The target was an indolethylamine N-methyltransferase-like protein from Pelobatidae, possibly a single domain of it: MSSTDLKYYHEHHFESKQFLDAYCSPKADECLLKDVVENPMNCLQKELITGHIHGDMLIDISIGPNICHLMPICKFFKEITVLKFNDLCITELKKWLNSHEEAYDWSHASNLMLDLEEKSGGKQAIEELLKSKIKRVLKCDLSKDSLTDPIVLPKADCIISAWAMETINKDKNDYIINFRKISSLLKPGGRLILFGSFNVSYYIVAGHKYGAVTYDEEFLRKVLKDEEYLTEVFQVKDRETPTDYVDYEKTVFVIALKQREG

The starting binder was a nanobody of 122 residues: QVQLQESGGGLVQPGGSLTLSCAASGYTSEALVAGWFRQAPGKENEGVAAIIVDFGFATYADSVKGRFTISRDNAKDTVYLRMNSLKPEDTAIYYCASLRSDSSDPRPELYWGQGTQVTVSS

Folding the sequences together gives this model.
């Protein structure tokens, strides 16, 4: 299949609310709600409880205006910087940050945060905490050497990326180049958290077909090794039920430590 | 500056119950994760239970699942370990630990209590 026949998230008009409805909401197919929302939040809690993931700055590099994966992790960092590749996603995210009346309703995700202390207002308190932690939302230009250009940021203690690497890269060479750009934002000794999908080639938003880079476990493990990451967690999960929105068969959850020697 | 104080240990017969408490005091800080570890004579330190304080997500060692429950009272900055159906192999010094930070310095540090003895014997 020619990549020139497909739209790409970072280059084309992207219906942000329809993306959220299809992939991140109670309206989503069962496997998508589970794999994109529920499982990432659960995976993060299981790893956060070890006490090893915390610091000053977290950088989020994820597809769309998605923020649900940030809910379990946000208290473990002083501040969060969000990097986006699409202006419409930034607009949608900013509506939510500013409590705009047309903001996307994330209550289904915040309800998954079990047993939040009642004196802070329950599940809405986690959304307000997350909003208070997000210090900036930046538009990235993949043609630049640094994803944050012209802004220079301190290196992060942790980077979390949910399905951005699948959706901003046209092939494996692009993947490697952009992985290096992401890695350059992370401190040596910092942790990279990835949510990804194997053997995907396209996904659908608002009836339009978008491209995704096809890769497998062997490729991802090689990239991590070649870029001098020590893999601490590498979990692969099969899709359990069908969907017509995206051709993935497996998801992967990675936590990897960037080596100090570099 | 932060001090963790365990209480509630003691001698109990097999099948009995105890509840351990761990209260934090001193420096103003916020717990992110709290947990219980134990060390039996001649054995290495073992994680028993842990909880993400704000969310209530908890994990347990296989050897204590179904018998022990970790909980917290965030208003009192206190974590509990309710131990039921105690066995002689639960005999150990129990330590509370807490990963904590304050608003002025977000770099959390791990704090340990002094330990409390639990002895299960017939």
């Amino acid at each position: 299949m020619s990549s020139t026949d497909l739209k790409y998230y970072h280059e084309h008009h992207f219906e942000s609310k329809q993306f959220l409805d299809a992939y991140c909401s109670p309206k989503a197919d069962e496997c998508l709600l589970k794999d994109v929302v529920e499982n990432p939040m659960n995976c993060l809690q299981k790893e956060l409880i070890t006490g090893h993931i915390h610091g000053d700055m977290l950088i989020d590099i994820s597809i769309g205006p998605n923020i649900c994966h940030l809910m379990p992790i946000c208290k473990f960092f002083k501040e969060i910087t969000v990097l986006k590749f699409n202006d419409l996603c930034i607009t949608e995210l900013k509506k939510w940050l500013n409590s705009h009346e047309e903001a996307y309703d994330w209550s289904h995700a915040s309800n998954l945060m079990l047993d939040l202390e009642e004196k802070s207002g329950g599940k809405q308190a986690i959304e307000e905490l997350l909003k208070s932690k997000i210090k900036r939302v930046l538009k990235c230009d993949l043609s630049k050497d640094s994803l944050t250009d012209p802004i220079v940021l301190p290196k992060a203690d942790c980077i979390i990326s949910a399905w951005a690497m699948e959706t901003i890269n046209k092939d494996k060479n692009d993947y490697i180049i952009n992985f290096r750009k992401i890695s350059s934002l992370l401190k040596p000794g910092g942790r990279l958290i990835l949510f990804g999908s194997f053997n995907v080639s396209y996904y659908i938003v608002a009836g339009h077909k978008y491209g995704a880079v096809t890769y497998d476990e062997e490729f991802l493990r090689k990239v991590l090794k070649d870029e001098e990451y020590l893999t601490e967690v590498f979990q692969v999960k099969d899709r359990e039920t069908p969907t017509d929105y995206v051709d993935y068969e497996k998801t992967v959850f990675v936590i990897a430590l960037k080596q100090r020697e570099g | 500056q932060v001090q963790l104080q365990e209480s509630g240990g003691g001698l109990v017969q097999p099948g009995g119950s105890l509840t351990l408490s761990c209260a934090a005091s001193g420096y103003t800080s916020e717990a992110l994760v709290a947990g219980w570890f134990r060390q039996a004579p001649g054995k290495e330190n073992e994680g028993v239970a842990a909880i993400i304080v704000d969310f209530g997500f908890a994990t347990y060692a296989d050897s204590v699942k179904g018998r022990f429950t970790i909980s917290r009272d965030n208003a009192k900055d206190t974590v509990y370990l309710r131990m039921n159906s105690l066995k002689p192999e639960d005999t150990a010094i129990y330590y509370c630990a807490s990963l904590r930070s304050d608003s002025s310095d977000p770099r959390p540090e791990l704090y340990w209590g002094q330990g409390t003895q639990v002895t299960v014997s017939s």

The site combined nonpolar helical residues, including Ile49, Pro72, Phe76 and Met113, with charged ones such as Asp56, Lys75, Lys78 and Asp115. Numbering ran sequentially along each chain and followed no antibody scheme. All structures and binding effects were computed rather than measured, and could be mistaken.

The first candidate introduced Phe55Tyr and Glu109Ser into the starting design, the initial running best. Neither design was predicted to bind better than the other. In CDR2, Phe55 had rested against target Pro72, Met113 and Ile126. Tyrosine exchanged the Ile126 contact for Leu116 and hydrogen-bonded to the backbone of target Met71 and Pro72, perhaps only repaying the cost of desolvating its hydroxyl. Position 109 in CDR3 made no lasting contact either way, and neither mutation was kept.

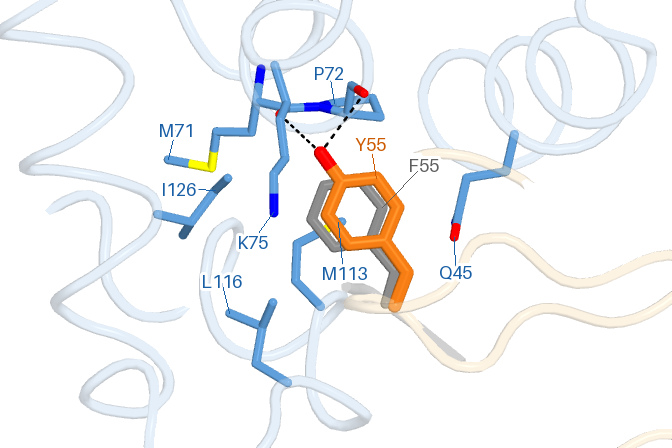
Phe55Tyr near target Met71, Pro72 and Met113, with the old side chain gray, the new one orange and target residues blue. Only one of the repeated predictions is pictured each time, with dashes for its possible hydrogen bonds; the description keeps to bonds found in a majority of the models.

The next candidate carried Thr59Phe in CDR2. Owing to this mutation, the modelled complex weakened. Both side chains lay against target Ile49, so the ring found no new partner, while framework Arg72 lost its salt bridge to target Asp115. The added bulk may have shifted the binder.

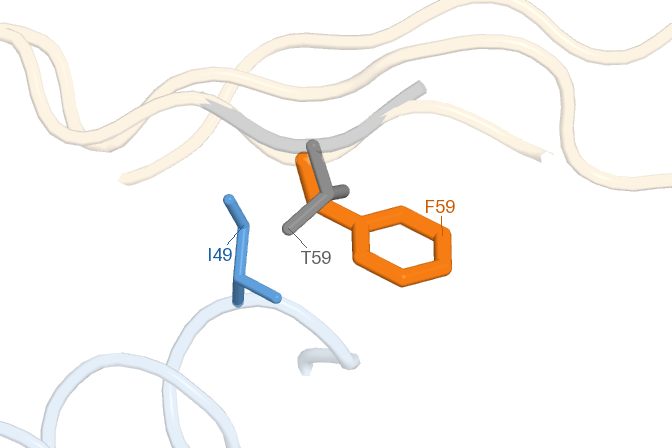
Thr59Phe beside target Ile49.

Asp54Val, Phe55Tyr and Phe57Val, combined in CDR2, appeared severely detrimental to predicted binding. Asp54 had formed a salt bridge with target Lys75, and Phe57 had covered target Gln45, Lys46 and Ile49. Valine offered neither the charge nor the broad face, a plausible cause, but the variant could not be placed reliably and the blame could not be divided.

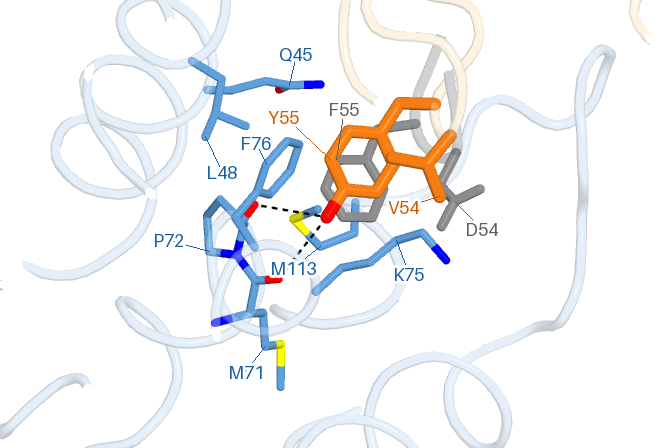
Phe55Tyr and Asp54Val with target Pro72, Lys75, Phe76 and Met113.

Phe57Tyr alone reduced predicted affinity for the target. It added only a hydroxyl to the ring lying on target Gln45, Lys46 and Ile49, yet the binding geometry became uncertain, leaving no new contacts to explain the loss.

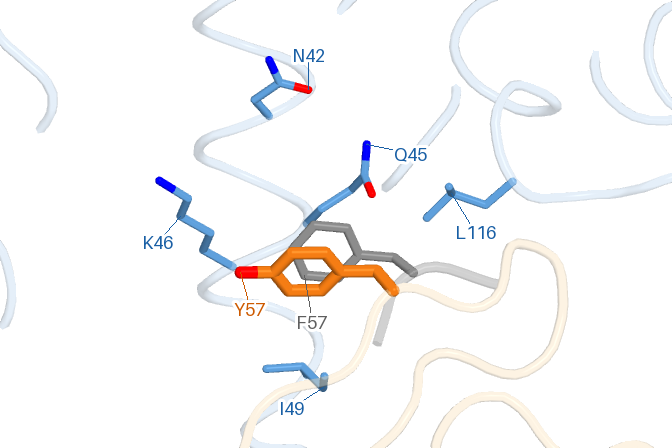
Phe57Tyr with target Asn42, Gln45, Lys46 and Ile49.

The set Phe55Asp, Phe57Tyr and Thr59Ser was computed to underperform the running best by a wide margin. No dependable complex emerged. Aspartate put a charge where a ring had met target Pro72, Met113 and Ile126, and serine removed a methyl group near target Ile49. Both could have eroded nonpolar packing, adding to the cost already seen for Phe57Tyr.

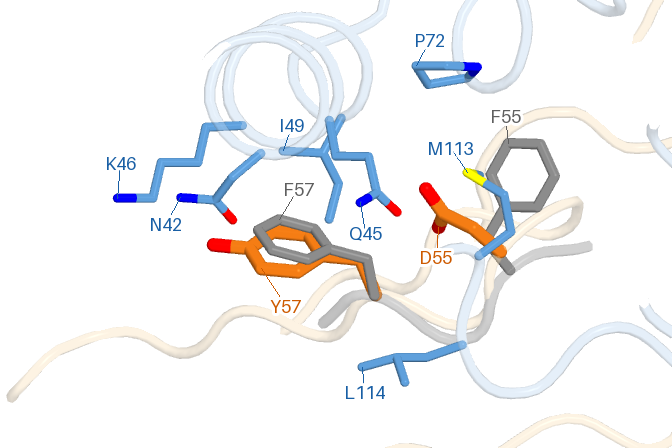
Phe55Asp and Phe57Tyr, laid onto the earlier design's pose, near target Gln45, Ile49, Pro72 and Met113.

The Ser104Gly variant kept its predicted affinity. Neither residue at this CDR3 position engaged the target steadily, so there was apparently little to gain or lose. The starting design remained the running best.

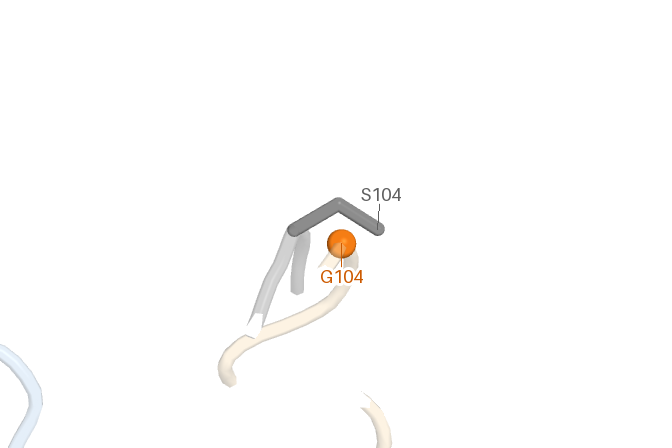
Ser104Gly, with no target residue near enough to be drawn.

Another CDR3 candidate combined Leu99Asn, Pro106Arg and Arg107His. Of the two designs, the running best was by far the better predicted binder. Leu99 had touched target Gly51 and His54, Pro106 had lain against target Lys78, and Arg107 had paired with target Asp56, though close to the like charge of target Lys187. The variant's placement was unresolved. Lost packing, a lost ion pair and a new positive charge beside Lys78 were all possible causes.

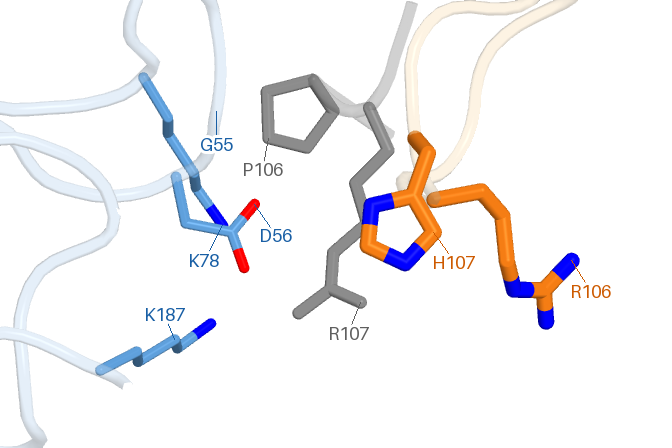
Arg107His and Pro106Arg, superimposed on the earlier design's pose, with target Asp56, Lys78 and Lys187.

Ser101Met and Asp105Arg followed in the same loop. With this pair, the modelled complex strengthened. Neither original residue had held a steady contact, whereas Met101 settled against target Phe77 and Lys78, and Arg105 made a backbone hydrogen bond with Lys78. The gain probably came from enlarging the interface, although neither mutation was tested alone. Both entered the running best.

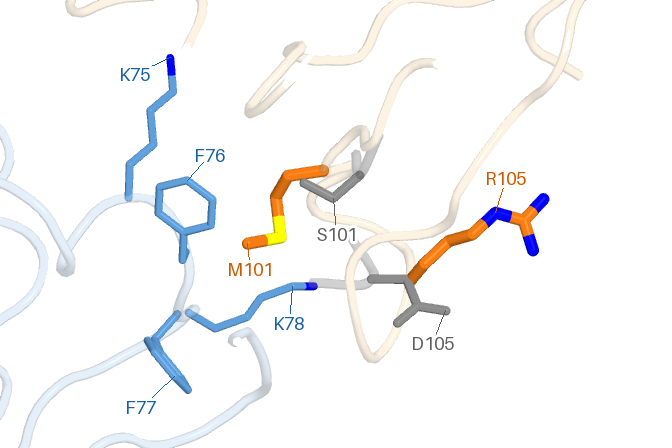
Ser101Met and Asp105Arg with target Lys75, Phe76, Phe77 and Lys78.

Ile51Met in CDR2 appeared beneficial to predicted binding and was carried forward. Old and new residues alike only grazed target Ile49, so the effect seemed indirect, perhaps a resettling of the loop. Binder Val53 gained a backbone hydrogen bond with target Lys75, Phe55 reached that same lysine, and Gly56 bonded backbone to backbone with target Met113. In exchange, binder Glu30 and Asp54 stopped packing against Lys75, and Arg72 gave up its salt bridge to target Asp115, which was evidently dispensable.

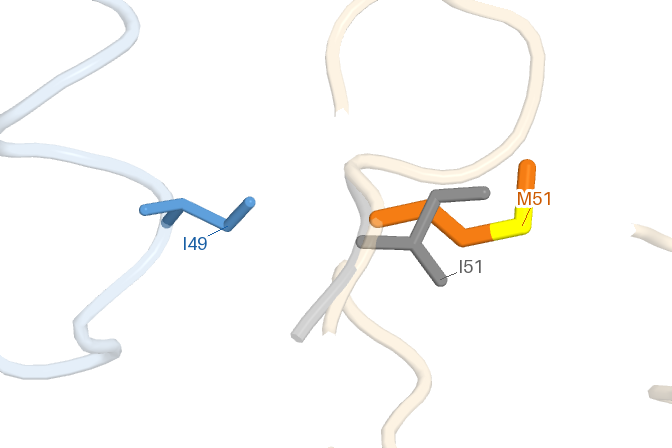
Ile51Met near target Ile49.

Together, Ile52Phe, Val53Glu and Met101Glu sharply reduced expected affinity. In the running best, Ile52 had nestled among target Gln45, Ile49 and Phe76, Val53 had bonded with target Lys75, and Met101 had lain on target Phe76 and Lys78. No trustworthy arrangement was found for the variant. A ring at 52 may have crowded the helices, and the glutamates may have been costly to bury.

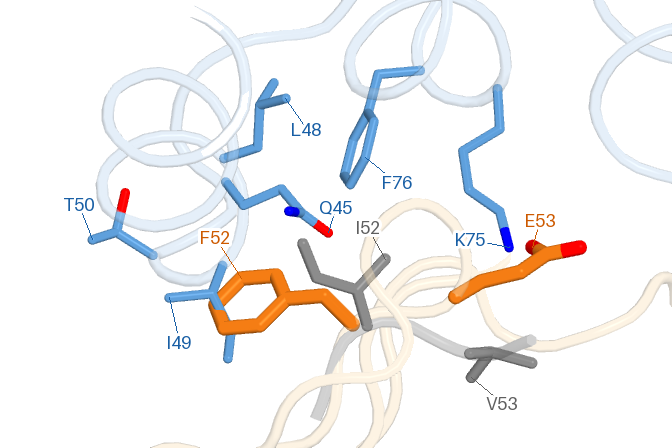
Ile52Phe and Val53Glu, laid onto the earlier design's pose, with target Gln45, Ile49, Lys75 and Phe76.

The pair Val53Ser and Ser103Pro underperformed the running best in the predictions. Ser53 preserved the backbone hydrogen bond with target Lys75, and Pro103, like the serine before it, merely brushed target Lys78. The contacts did not explain the decline.

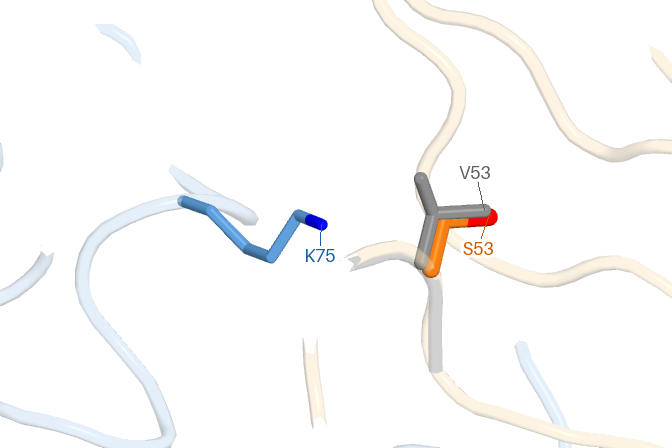
Val53Ser beside target Lys75.

The candidate bearing Phe55Tyr, Phe57Tyr and Ala58Lys gained predicted affinity and became the running best. Tyr55 relinquished target Ile126 but hydrogen-bonded to the backbone of target Met71 and Pro72, while Tyr57 retained the contacts of the old ring. Ala58 had scarcely reached target Ile49, whereas Lys58 formed a salt bridge with target Asp115. That ion pair was an attractive explanation, but it was never isolated. Phe57Tyr had been unfavorable alone in the starting design, so its cost was either outweighed here or dependent on its surroundings.

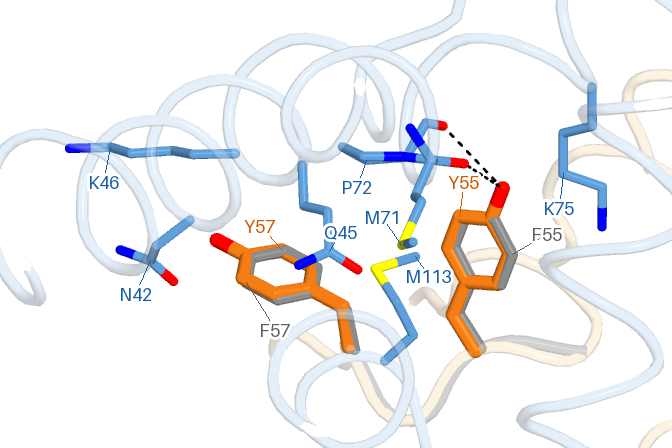
Phe55Tyr and Phe57Tyr with target Gln45, Lys46, Met71, Pro72 and Met113.

Leu32Lys and Val33Thr in CDR1 were then joined with Pro108Tyr in CDR3. Between this variant and the running best, the predictions strongly favored the running best. Leu32 had contacted target Lys75 and Phe76, Val33 target Ile49 and Phe76, and Pro108 target His54. With no reliable model of the new complex, the causes could only be inferred: polar groups on a nonpolar patch, repulsion from Lys75, or too large a ring at 108.

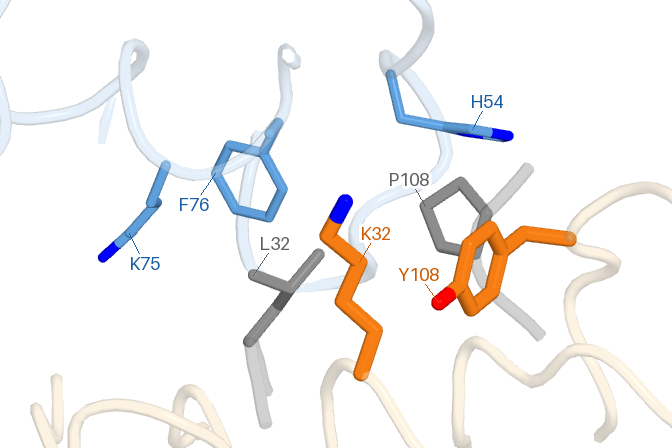
Pro108Tyr and Leu32Lys with target His54, Lys75 and Phe76.

A further candidate carried Ile52Val. Owing to this mutation, the computed complex weakened. One carbon shorter, valine still met target Ile49 and Phe76 but no longer reached Gln45, and binder Tyr55 lost its hydrogen bond to target Pro72. Isoleucine seemed to fill this space more fully and help seat the neighboring loop residues.

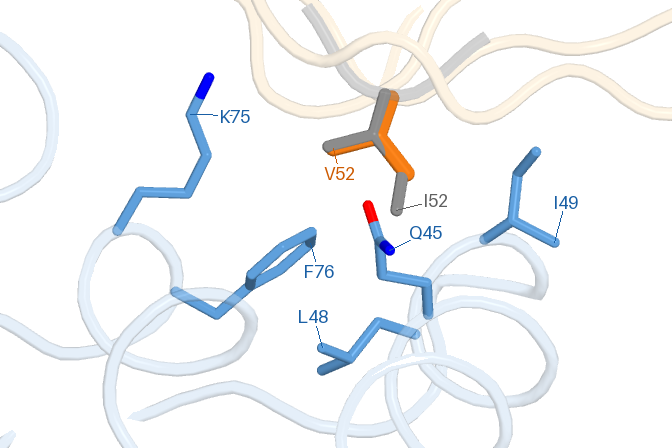
Ile52Val among target Gln45, Leu48, Ile49 and Phe76.

Leu32Glu appeared detrimental to modelled binding. Leucine had packed against target Lys75 and Phe76, whereas glutamate hardly met either and formed no salt bridge with the lysine. Binder Met101 also lost its contact with Phe76. Taken with the earlier candidate containing Leu32Lys, this suggested that the position needed nonpolar surface more than a charge of either sign.

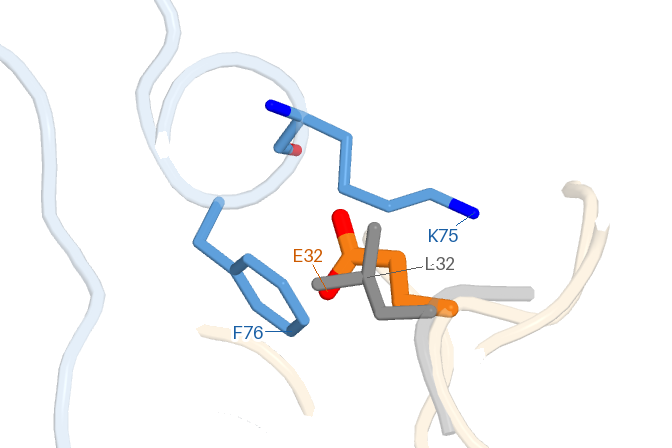
Leu32Glu beside target Lys75 and Phe76.

The best design overall carried Ile51Met, Phe55Tyr, Phe57Tyr, Ala58Lys, Ser101Met and Asp105Arg. It was predicted to bind far better than the start, through a confidently modelled interface. Its sequence was: QVQLQESGGGLVQPGGSLTLSCAASGYTSEALVAGWFRQAPGKENEGVAAMIVDYGYKTYADSVKGRFTISRDNAKDTVYLRMNSLKPEDTAIYYCASLRMDSSRPRPELYWGQGTQVTVSS

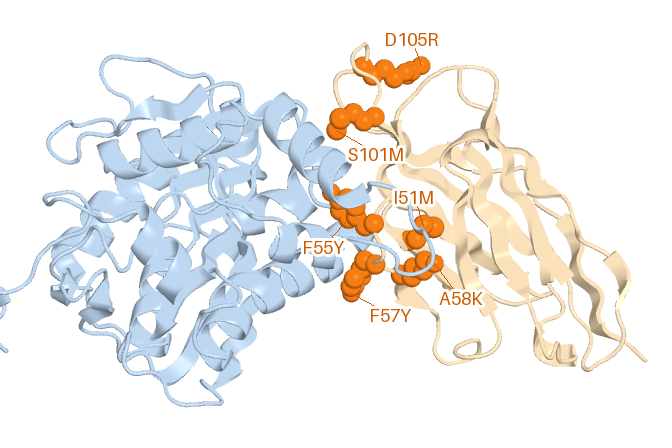
The whole final complex, with the target pale blue, the binder pale orange and side chains that differ from the start as orange spheres.

The predictions favored a binder that covered target Ile49 and Phe76 with closely fitting aliphatic side chains, namely Leu32, Val33 and Ile52, flanked by the small Ala50 and Thr59. Aromatic rings at 55 and 57 lay on the helices, with the tyrosines favored in the company of Lys58, which paired with target Asp115. Methionine at 51 appeared to support backbone hydrogen bonds from Val53 and Gly56. In CDR3, Met101 and Arg105 extended the interface across target Phe76 to Lys78, while Leu99 and Pro108 met target Gly51 and His54.

The predictions disfavored glutamate at binder position 32, a shorter side chain at 52, phenylalanine at 59 and tyrosine at 57 on its own. Less certainly, because the mutations came in groups, they also argued against a ring at 52 or 108, loss of the ring at 55 or 57, and polar or charged replacements for the nonpolar residues at 33, 53, 99 and 101.